Designing a minibinder against a Trichoderma C6 zinc finger domain-containing protein

The binder covers a broad, mostly helical surface of the target, a C6 zinc finger domain-containing protein from Trichoderma, whose sequence here may represent just one domain. Leucines, valines and tryptophans make much of this surface greasy, with charged residues scattered among them. The binder has 64 residues, forming two helices, a connecting loop and a highly charged tail.

Target sequence: MTEEVMDLVLKYQSGIGAWMDVLDHASNYRRQVTRRAASSALLMYSICALSAKQMSLVGEHSVWEPVAGRFYGQSLRLLIHDLNQLDARYDEVFVATILLCSYELLADPGPDYRKHLEGVSSLLRSHCLSSITTDLDKASFWIYARHDVAMALINYCPTLVATGEWPLAMSGPNCEEDVAGNKVLWLLAKVIELRFAPPGSITQDDYQQSLRDIGTEMDKWWDDLPSTSRGLSSGEVSEDGLSHLWFCVQSAG

Starting binder: MSDEDFAEEFFRKKMKLMTSGMSPPEKKRLMIEIYVFLLEKLLRELEDDAEDDDRKKKDDDDDD

The predicted pose of the binder on its target:
């Protein structure tokens, strides 16, 4: 392992790797992905690409942008090669596509990001949804789900993977706050499906029942909030609430 | 603000959160707050539309 690669792995673990694990107390992307990358050039180059891309945005752009591009190109070539193999390791391929999806978001959140996410959703439907069994597969799905919801909001359409197909199991030992976060993401995706349902795709009776069910589930969500989450406000977010959240982010930066 | 402007602002805020210097616990709580905000906003809009159209009358289980 070169000094450059070691430096980027350390930056990944303290930086964007922690974001990958934001709702994963077991830290599968900082710990298990990094461990597997020791024997996988695909995963190692994907980590380095993502880490260097973050550094190009928060640090010295001229230093890190060429590094990010080099590792991204190497990772993409290995990903294409692995996807063409008869015995492809879909667990590693799925993790690599999640890492590269996050890279694409940072690099250019336009058409390339959308195409990459569509590729990930296609991979999930054809190879992975029925085999999401390991902690890493579950963690990877929930990272994908955050991307899918974001793109659904941007494109004013339902999620690429329908919420009825979501594997709801979570990785590792339960952390009450992580469970609450993933649950509200799932409820948000269900509301998105109703909001952006194609005309005529749902009867009025089914629509009303779904709306009632989501409301009931949201009430349960508030009732079940862990004590560590008592700082979250209930229904008090004003029309300025999103701007307030942005102010907090910018102030911390 | 139009739906298109809102989506672009949300996307930029998501990217800013990903790259911010906030601690992981702070990022977790802020992200959850964003999801709750969006969920409650969309749910209120859907519920308002349903009430305006009297569509609750077609639910035989509705007790008022």
């Amino acid at each position: 392992m070169t000094e450059e690669v070691m430096d980027l792995v350390l930056k990944y673990q303290s930086g964007i790797g922690a974001w990958m694990d934001v709702l994963d107390h077991a830290s599968n992307y900082r710990r298990q992905v990094t461990r597997r990358a020791a024997s996988s050039a695909l995963l190692m180059y994907s980590i380095c690409a993502l880490s260097a891309k973050q550094m190009s945005l928060v640090g010295e752009h001229s230093v890190w942008e060429p590094v990010a591009g080099r590792f991204y190109g190497q990772s993409l070539r290995l990903l294409i090669h692995d996807l063409n193999q008869l015995d492809a390791r879909y667990d590693e391929v799925f993790v690599a596509t999640i890492l590269l999806c996050s890279y694409e978001l940072l690099a250019d959140p336009g058409p390339d990001y959308r195409k990459h996410l569509e590729g990930v959703s296609s991979l999930l439907r054809s190879h992975c949804l029925s085999s999401i069994t390991t902690d890493l597969d579950k963690a990877s799905f929930w990272i994908y789900a955050r991307h899918d919801v974001a793109m659904a909001l941007i494109n004013y359409c339902p999620t690429l993977v329908a919420t009825g197909e979501w594997p709801l199991a979570m990785s590792g030992p339960n952390c009450e706050e992580d469970v609450a976060g993933n649950k509200v993401l799932w409820l948000l995706a269900k509301v998105i499906e109703l909001r952006f349902a194609p005309p005529g795709s749902i009867t009025q009776d089914d629509y009303q029942q779904s709306l009632r069910d989501i409301g009931t589930e949201m009430d349960k969500w508030w009732d079940d909030l862990p004590s560590t989450s008592r700082g979250l406000s209930s229904g008090e977010v004003s029309e300025d609430g999103l701007s307030h959240l942005w102010f907090c982010v910018q102030s911390a930066g | 603000m139009s739906d298109e402007d809102f989506a672009e602002e949300f996307f930029r805020k998501k990217m800013k959160l990903m790259t911010s210097g906030m601690s992981p616990p702070e990022k977790k709580r802020l992200m959850i707050e964003i999801y709750v905000f969006l969920l409650e906003k969309l749910l209120r809009e859907l519920e308002d539309d349903a009430e305006d159209d009297d569509r609750k009358k077609k639910d035989d289980d509705d007790d008022d």

All structures and outcomes here are model predictions, and experiments might show something different. Each variant is made from the best design so far, the incumbent, and compared with it. Residues belong to the binder unless assigned to the target.

1. D3S+M22F+P24V+Y35F. In the first helix, D3 forms a salt bridge with target R195, while loop residue M22 rests on target V249 and A252. In the second helix, P24 grazes the surface and Y35 lies against target R146, V184, L185 and L188. All told, the variant is predicted to bind no differently, and the incumbent stays. S3 loses the bridge, but both phenylalanines keep their predecessors' partners, suggesting that the ring at 35 matters more than its hydroxyl.

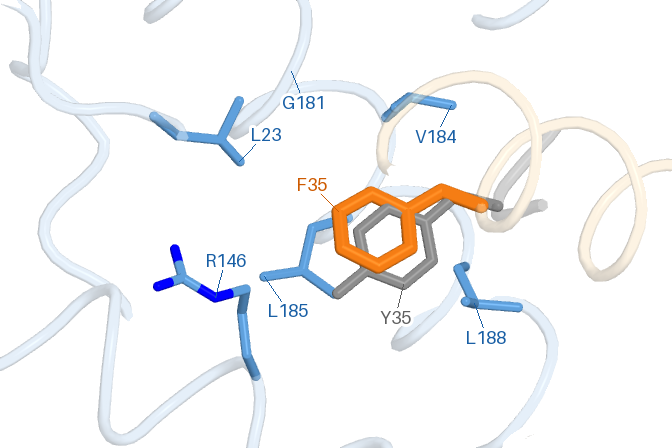
Y35F beside target R146, V184, L185 and L188, with the old side chain gray, the new one orange and target residues blue. Each close-up shows one of several predicted models, with close polar atoms joined by dashes; the text goes by what most predictions agree on, which may be fewer bonds.

2. D3N+F6W+K28Y+L39Q. D3 and K28 pair with target R195 and D178 respectively, F6 has no steady partner, and L39 sits among target L187, L188, V191 and M218. I'd call this a loser for predicted binding, so it is dropped. W6 reaches target L242, and Q39 adds a hydrogen bond to the backbone of target L188. However, both salt bridges vanish and a polar amide occupies greasy surroundings, either of which could outweigh those gains.

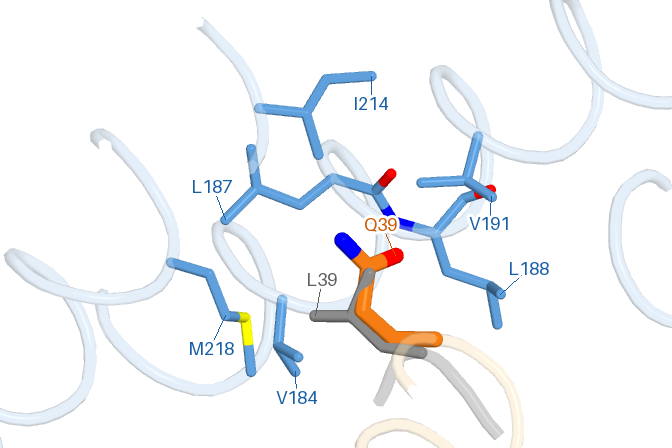
L39Q among target L187, L188, V191 and M218.

3. I32K+L38V+E45D+R55S. On the second helix, I32 nestles against target L23, G181 and W221, L38 meets target L188, and E45 brushes target R195. R55 is free in the tail. The variant is predicted to show far weaker binding than the incumbent, and is discarded. It cannot be placed reliably on the target, so its contacts are unknown. Burying lysine's charge in the nonpolar site at 32 is a plausible cause.

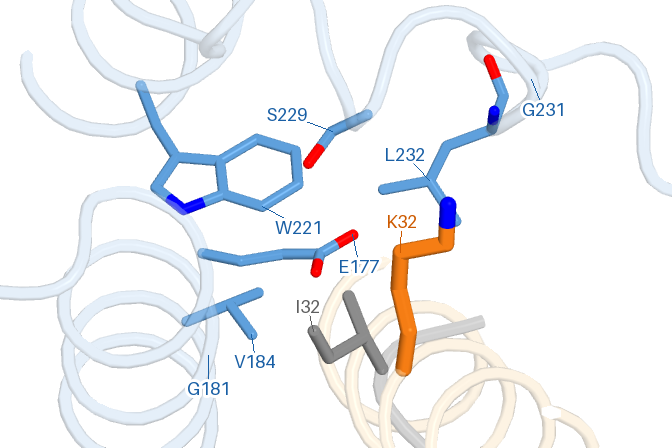
I32K near target G181, V184 and W221, with the variant laid onto the earlier design's pose.

4. E9A+M15I+L46Q+D62H. E9 and D62 lack steady partners, M15 touches target L105 and L106, and L46, late in the second helix, contacts target L194, R195, Y207 and L211. Carrying these mutations, the design is expected to be a much weaker binder, and the incumbent stands. Again no dependable arrangement emerges. Glutamine may suit the hydrophobic patch at 46 poorly, though the branched isoleucine at 15 could contribute.

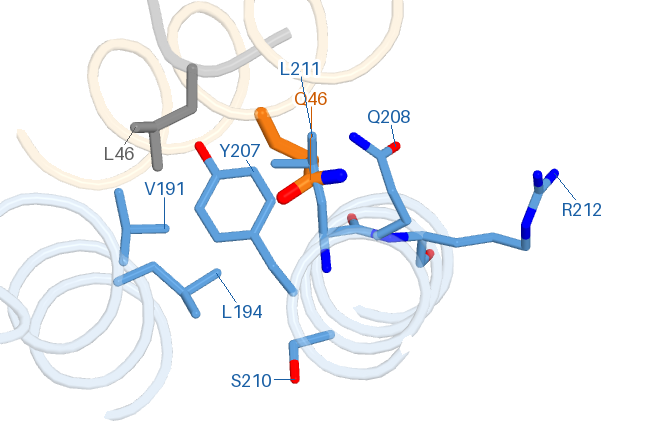
L46Q near target L194, Y207 and L211, with the variant superposed on the earlier design's pose.

5. K13I+K56P. K13, in the first helix, lies along target L242 and W246, while K56 in the tail has no steady contact. The resulting complex is predicted to be tighter, and this variant becomes the incumbent. I13 only skims target V249, P56 stays free, and T19 gains contact with target L57. These contacts hardly explain the gain, although removing a charge beside a greasy surface may help.

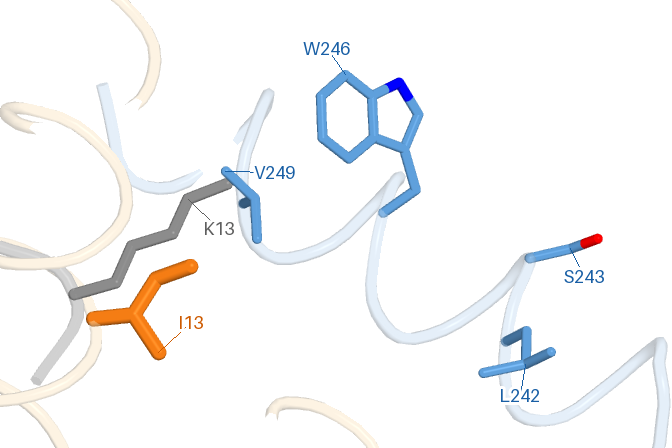
K13I beside target L242, W246 and V249.

6. R12N+I32S. R12 has no regular partner, whereas I32 fits against target G181 and W221. On the matter of this pair, predicted binding suffers greatly, and neither is kept. N12 reaches target W246, but S32 makes only glancing contact with target L23 and L232. Since a small, uncharged residue also accompanies a large loss, position 32 probably needs nonpolar bulk.

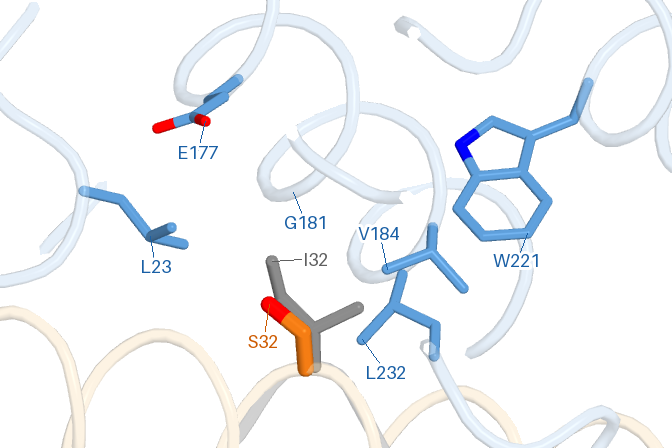
I32S among target L23, G181, W221 and L232.

7. L42K+L43S. These neighbors on the second helix both touch target V191, with L42 also reaching target R195 and L43 reaching target I214. All told, the variant is expected to bind far more weakly, and is set aside. Its position on the target is uncertain. Both mutations remove hydrophobic surface, and lysine might also be repelled by target R195, but their effects cannot be separated.

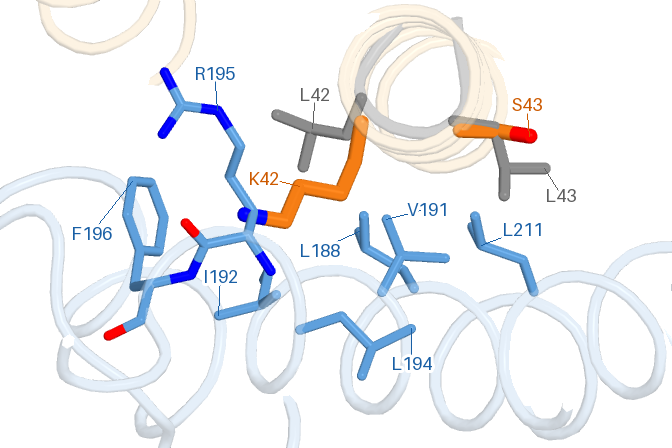
L42K+L43S near target V191, L194 and R195, with the variant laid onto the earlier design's pose.

8. D3E+E45Y. In the incumbent, D3 and E45 each form a salt bridge with target R195. I'd call this neutral for predicted binding, so the incumbent remains. E3 preserves its bridge and the backbone hydrogen bond to target Y156, while Y45 leans on the arginine instead of pairing with its charge. The bridge from 45 appears replaceable.

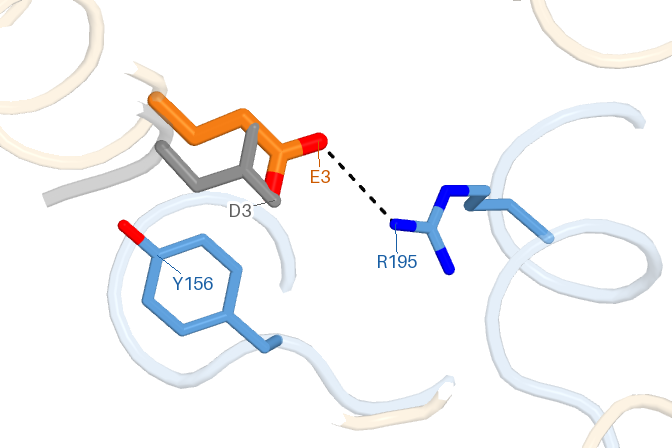
D3E beside target Y156 and R195.

9. M15F+T19I+I32R+V36T. M15 contacts target L105 and L106, and T19 touches target L57. I32 and V36, a helical turn apart, share target W221 and also meet target G181 and W222 respectively. The variant is predicted to bind much more weakly, and goes no further. F15 and I19 find hydrophobic partners, but R32 and T36 keep the shared tryptophan while losing target G181 and W222. Added polarity here is the likeliest culprit, in line with variants 3 and 6.

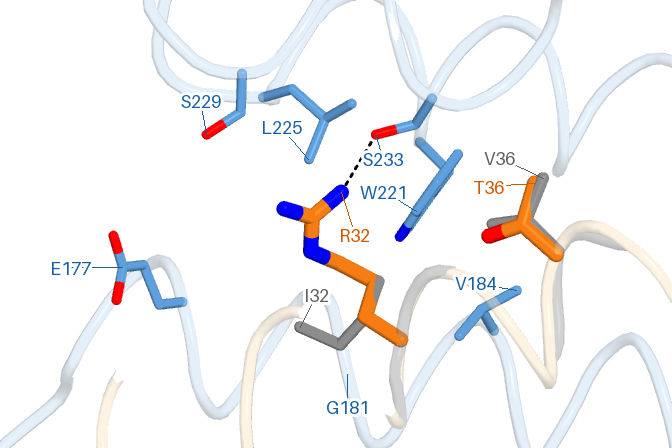
I32R+V36T around target G181, V184 and W221.

10. E9L+M18Q+I34A. In the first helix, E9 has no steady contact and M18 rests on target W19, L105 and L106. In the second, I34 touches target L245. Carrying this trio, the design is expected to be a stronger binder, and takes over as the incumbent. L9 now covers target L242, S243 and W246, Q18 hydrogen-bonds to target W19 and Q54, and A34 makes only light contact. New hydrophobic burial at 9 is an appealing explanation, though the credit belongs to the group.

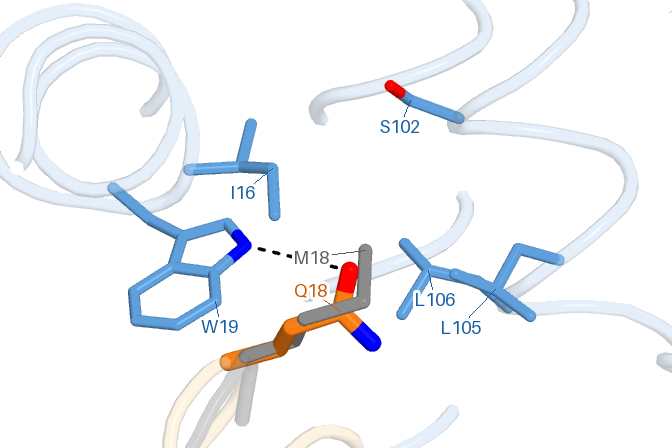
M18Q beside target W19, L105 and L106.

11. F11I+D61R. F11 spans target L105, P109, A150 and I154, while D61 is free in the tail. The modelled complex is about as tight as the incumbent's, so nothing is carried forward. I11 gives up target L105 and P109 but keeps the others and adds target L153, and R61 stays free. A smaller hydrophobic side chain seems sufficient at 11.

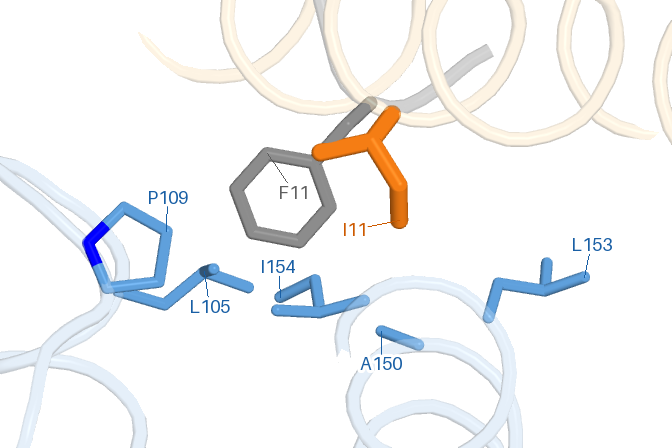
F11I among target L105, P109, A150, L153 and I154.

12. L9F+R12E+I13N+S20I. L9, R12 and I13 now all meet target W246, with L9 and I13 also covering target L242. S20, in the loop, grazes target A252. As for this combination, computed binding suffers, and the incumbent holds. The binder shifts, leaving all the new residues without steady contacts. Putting acid and amide groups on this nonpolar face may dislodge the first helix, as might the bulkier ring at 9.

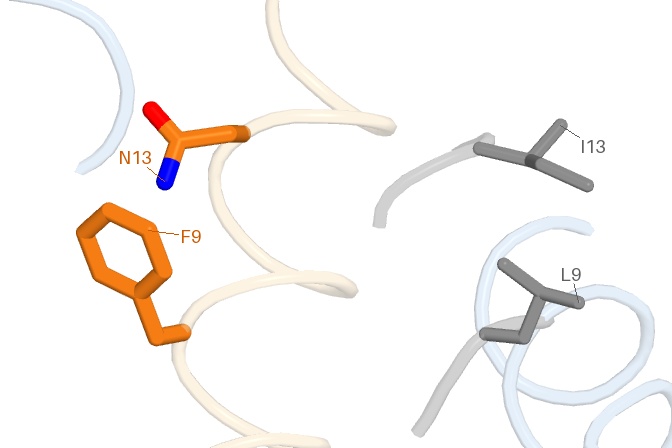
I13N+L9F, with the old binder laid onto the new pose and no target residue close enough to be drawn.

13. E4G+E8F+K14V+G21S. Along the first helix, E4 contacts target Y156, E8 brushes target I154, and K14 touches target A150. G21 in the loop has no steady partner. All told, predicted binding is about the same, and the incumbent stays. G4 hydrogen-bonds to target Y156 through the backbone, and the other new residues only skim the surface. Q18 loses its hydrogen bond to target W19, suggesting that this bond is dispensable.

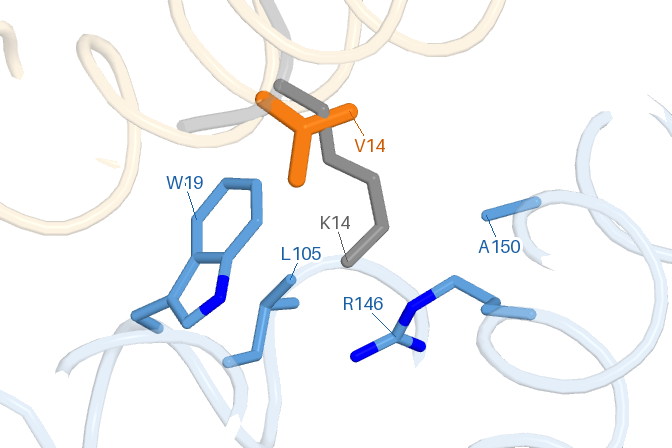
K14V near target W19, L105, R146 and A150.

14. E4Q+L9A+K27H+K28T. E4 touches target Y156 and L9 covers target L242, S243 and W246. Early in the second helix, K27 rests on target W19 and K28 pairs with target D178. I'd call this a heavy loser for predicted binding, and it is dropped. Q4 gains hydrogen bonds and H27 adds target V22, but A9 loses its contacts and T28 cannot form the salt bridge. Either loss could be responsible, and each echoes an earlier setback, in variants 12 and 2.

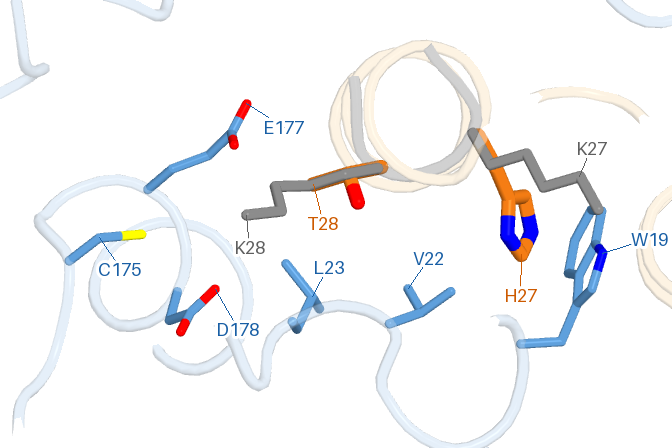
K28T+K27H near target W19, V22, E177 and D178.

15. L39Y+E40F. Midway along the second helix, L39 contacts target L187, L188 and M218, while E40 hydrogen-bonds to target W222 and the backbone of target G235. The variant is expected to bind on par with the incumbent, which remains. Y39 trades target L188 for target V191 and I214, and F40 lies against target M218 without the hydrogen bonds. Extra nonpolar contact may offset the lost polar interactions.

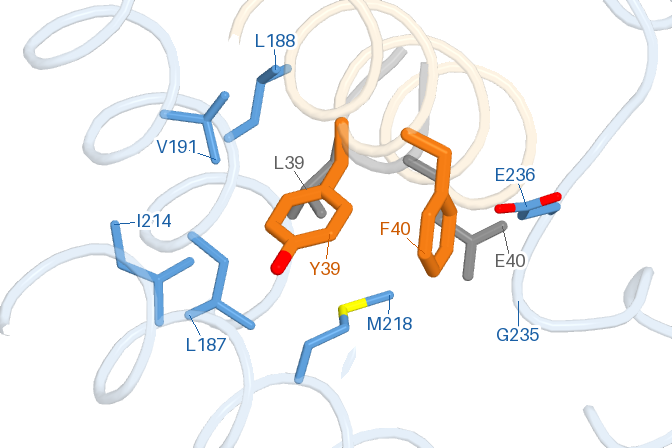
L39Y+E40F near target L187, V191, I214 and M218.

16. Q18R+A34G. Q18 hydrogen-bonds to target W19 and Q54, while A34 lightly touches target L242 and L245. Carrying both mutations, the design is predicted to be a weaker binder, so neither is kept. The new residues have no steady contacts, and F10 and F11 lose target A150. Arginine may be too long or too charged for this site, and glycine may destabilize the second helix.

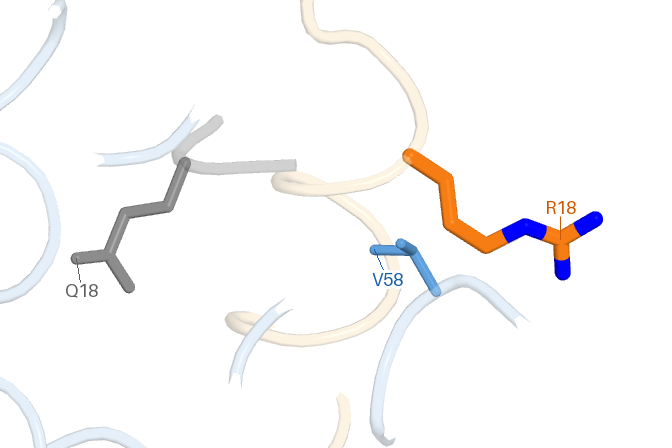
Q18R near target V58, with the old binder laid onto the new pose.

17. F6A+A7I+L39A+E40R. F6 lies on target E239 and L242, and A7 on target I154. L39 and E40 share target M218, with E40 also bonding to target W222 and G235. The complex is computed to be tighter, making this variant the incumbent. I7 reaches target L153 and Y156, and R40 forms a salt bridge with target D219. A6 only grazes target L242, while A39 keeps target L188 and M218. Added bulk at 7 and complementary charge at 40 are plausible contributors, though neither is tested alone.

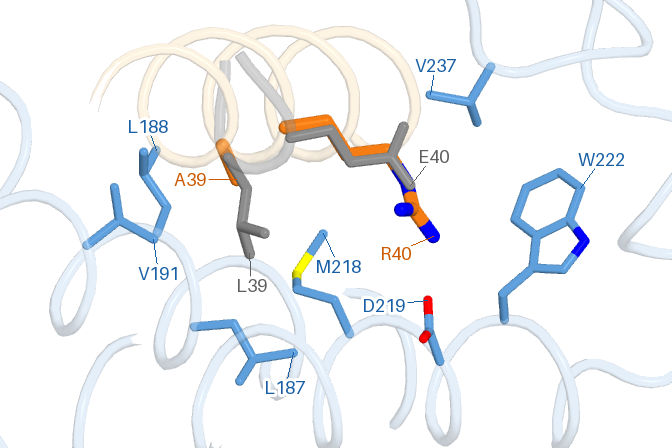
E40R+L39A near target L188, M218, D219 and V237.

18. K28R+L30M+E33D+Y35F. On the second helix, K28 pairs with target D178, L30 and E33 touch target L245, E33 also bonds to the backbone of target S233, and Y35 covers target R146, V184, L185 and L188. As for these mutations, predicted binding is essentially unaffected, and the incumbent stays. R28 pairs with target E177 instead, M30 and D33 keep target L245 though the hydrogen bond goes, and F35 retains most of its neighbors. Preserving each residue's chemical character probably explains the tolerance.

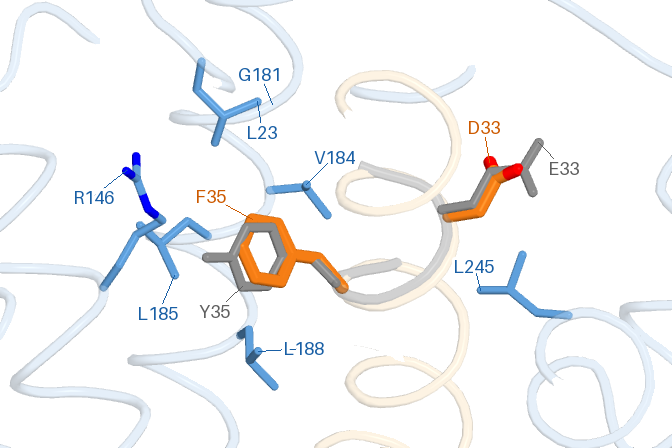
Y35F+E33D near target R146, V184, L185 and L245.

The best design overall is variant 17, which carries F6A+A7I+E9L+K13I+M18Q+I34A+L39A+E40R+K56P relative to the start. It is predicted to bind far better than the starting binder, and its interface is modelled with confidence.

Final binder: MSDEDAIELFFRIKMKLQTSGMSPPEKKRLMIEAYVFLARKLLRELEDDAEDDDRPKKDDDDDD

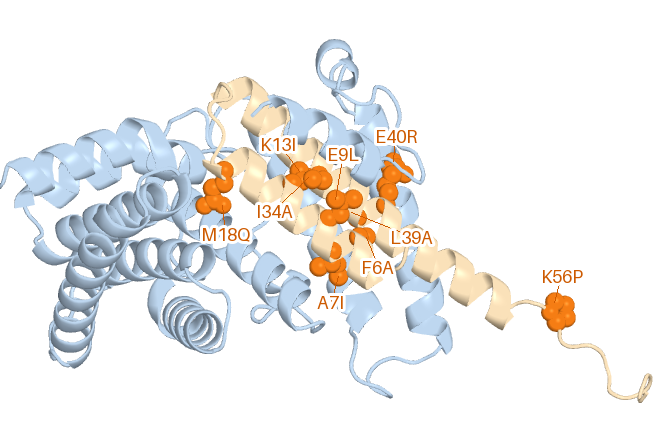
The whole final complex, with the target pale blue, the binder pale orange and side chains that differ from the start shown as orange spheres.

For this target, the predictions favor hydrophobic coverage from both helices, although mutations always came in groups and each positional preference is an inference. On the second helix, they favor nonpolar I32 and V36 against target W221, an aromatic ring at 35, and leucines at 42, 43 and 46 along target V191, I214, L194 and L211. On the first, they favor L9 and I13 over target L242 and W246, with hydrophobic residues at 7 and 11 beside target L153.

Among charges, they favor a basic residue at 28 near target E177 and D178, and arginine at 40 opposite target D219. Glutamine fits at 18 and alanine suffices at 6, 34 and 39, while positions 3 and 45 appear forgiving.

The changes to avoid are polar or charged residues at 32, 42, 43 and 46, all of which accompany large predicted losses. The predictions also argue for caution about shrinking L9, making 13 polar, removing the positive charge at 28, or combining arginine at 18 with glycine at 34.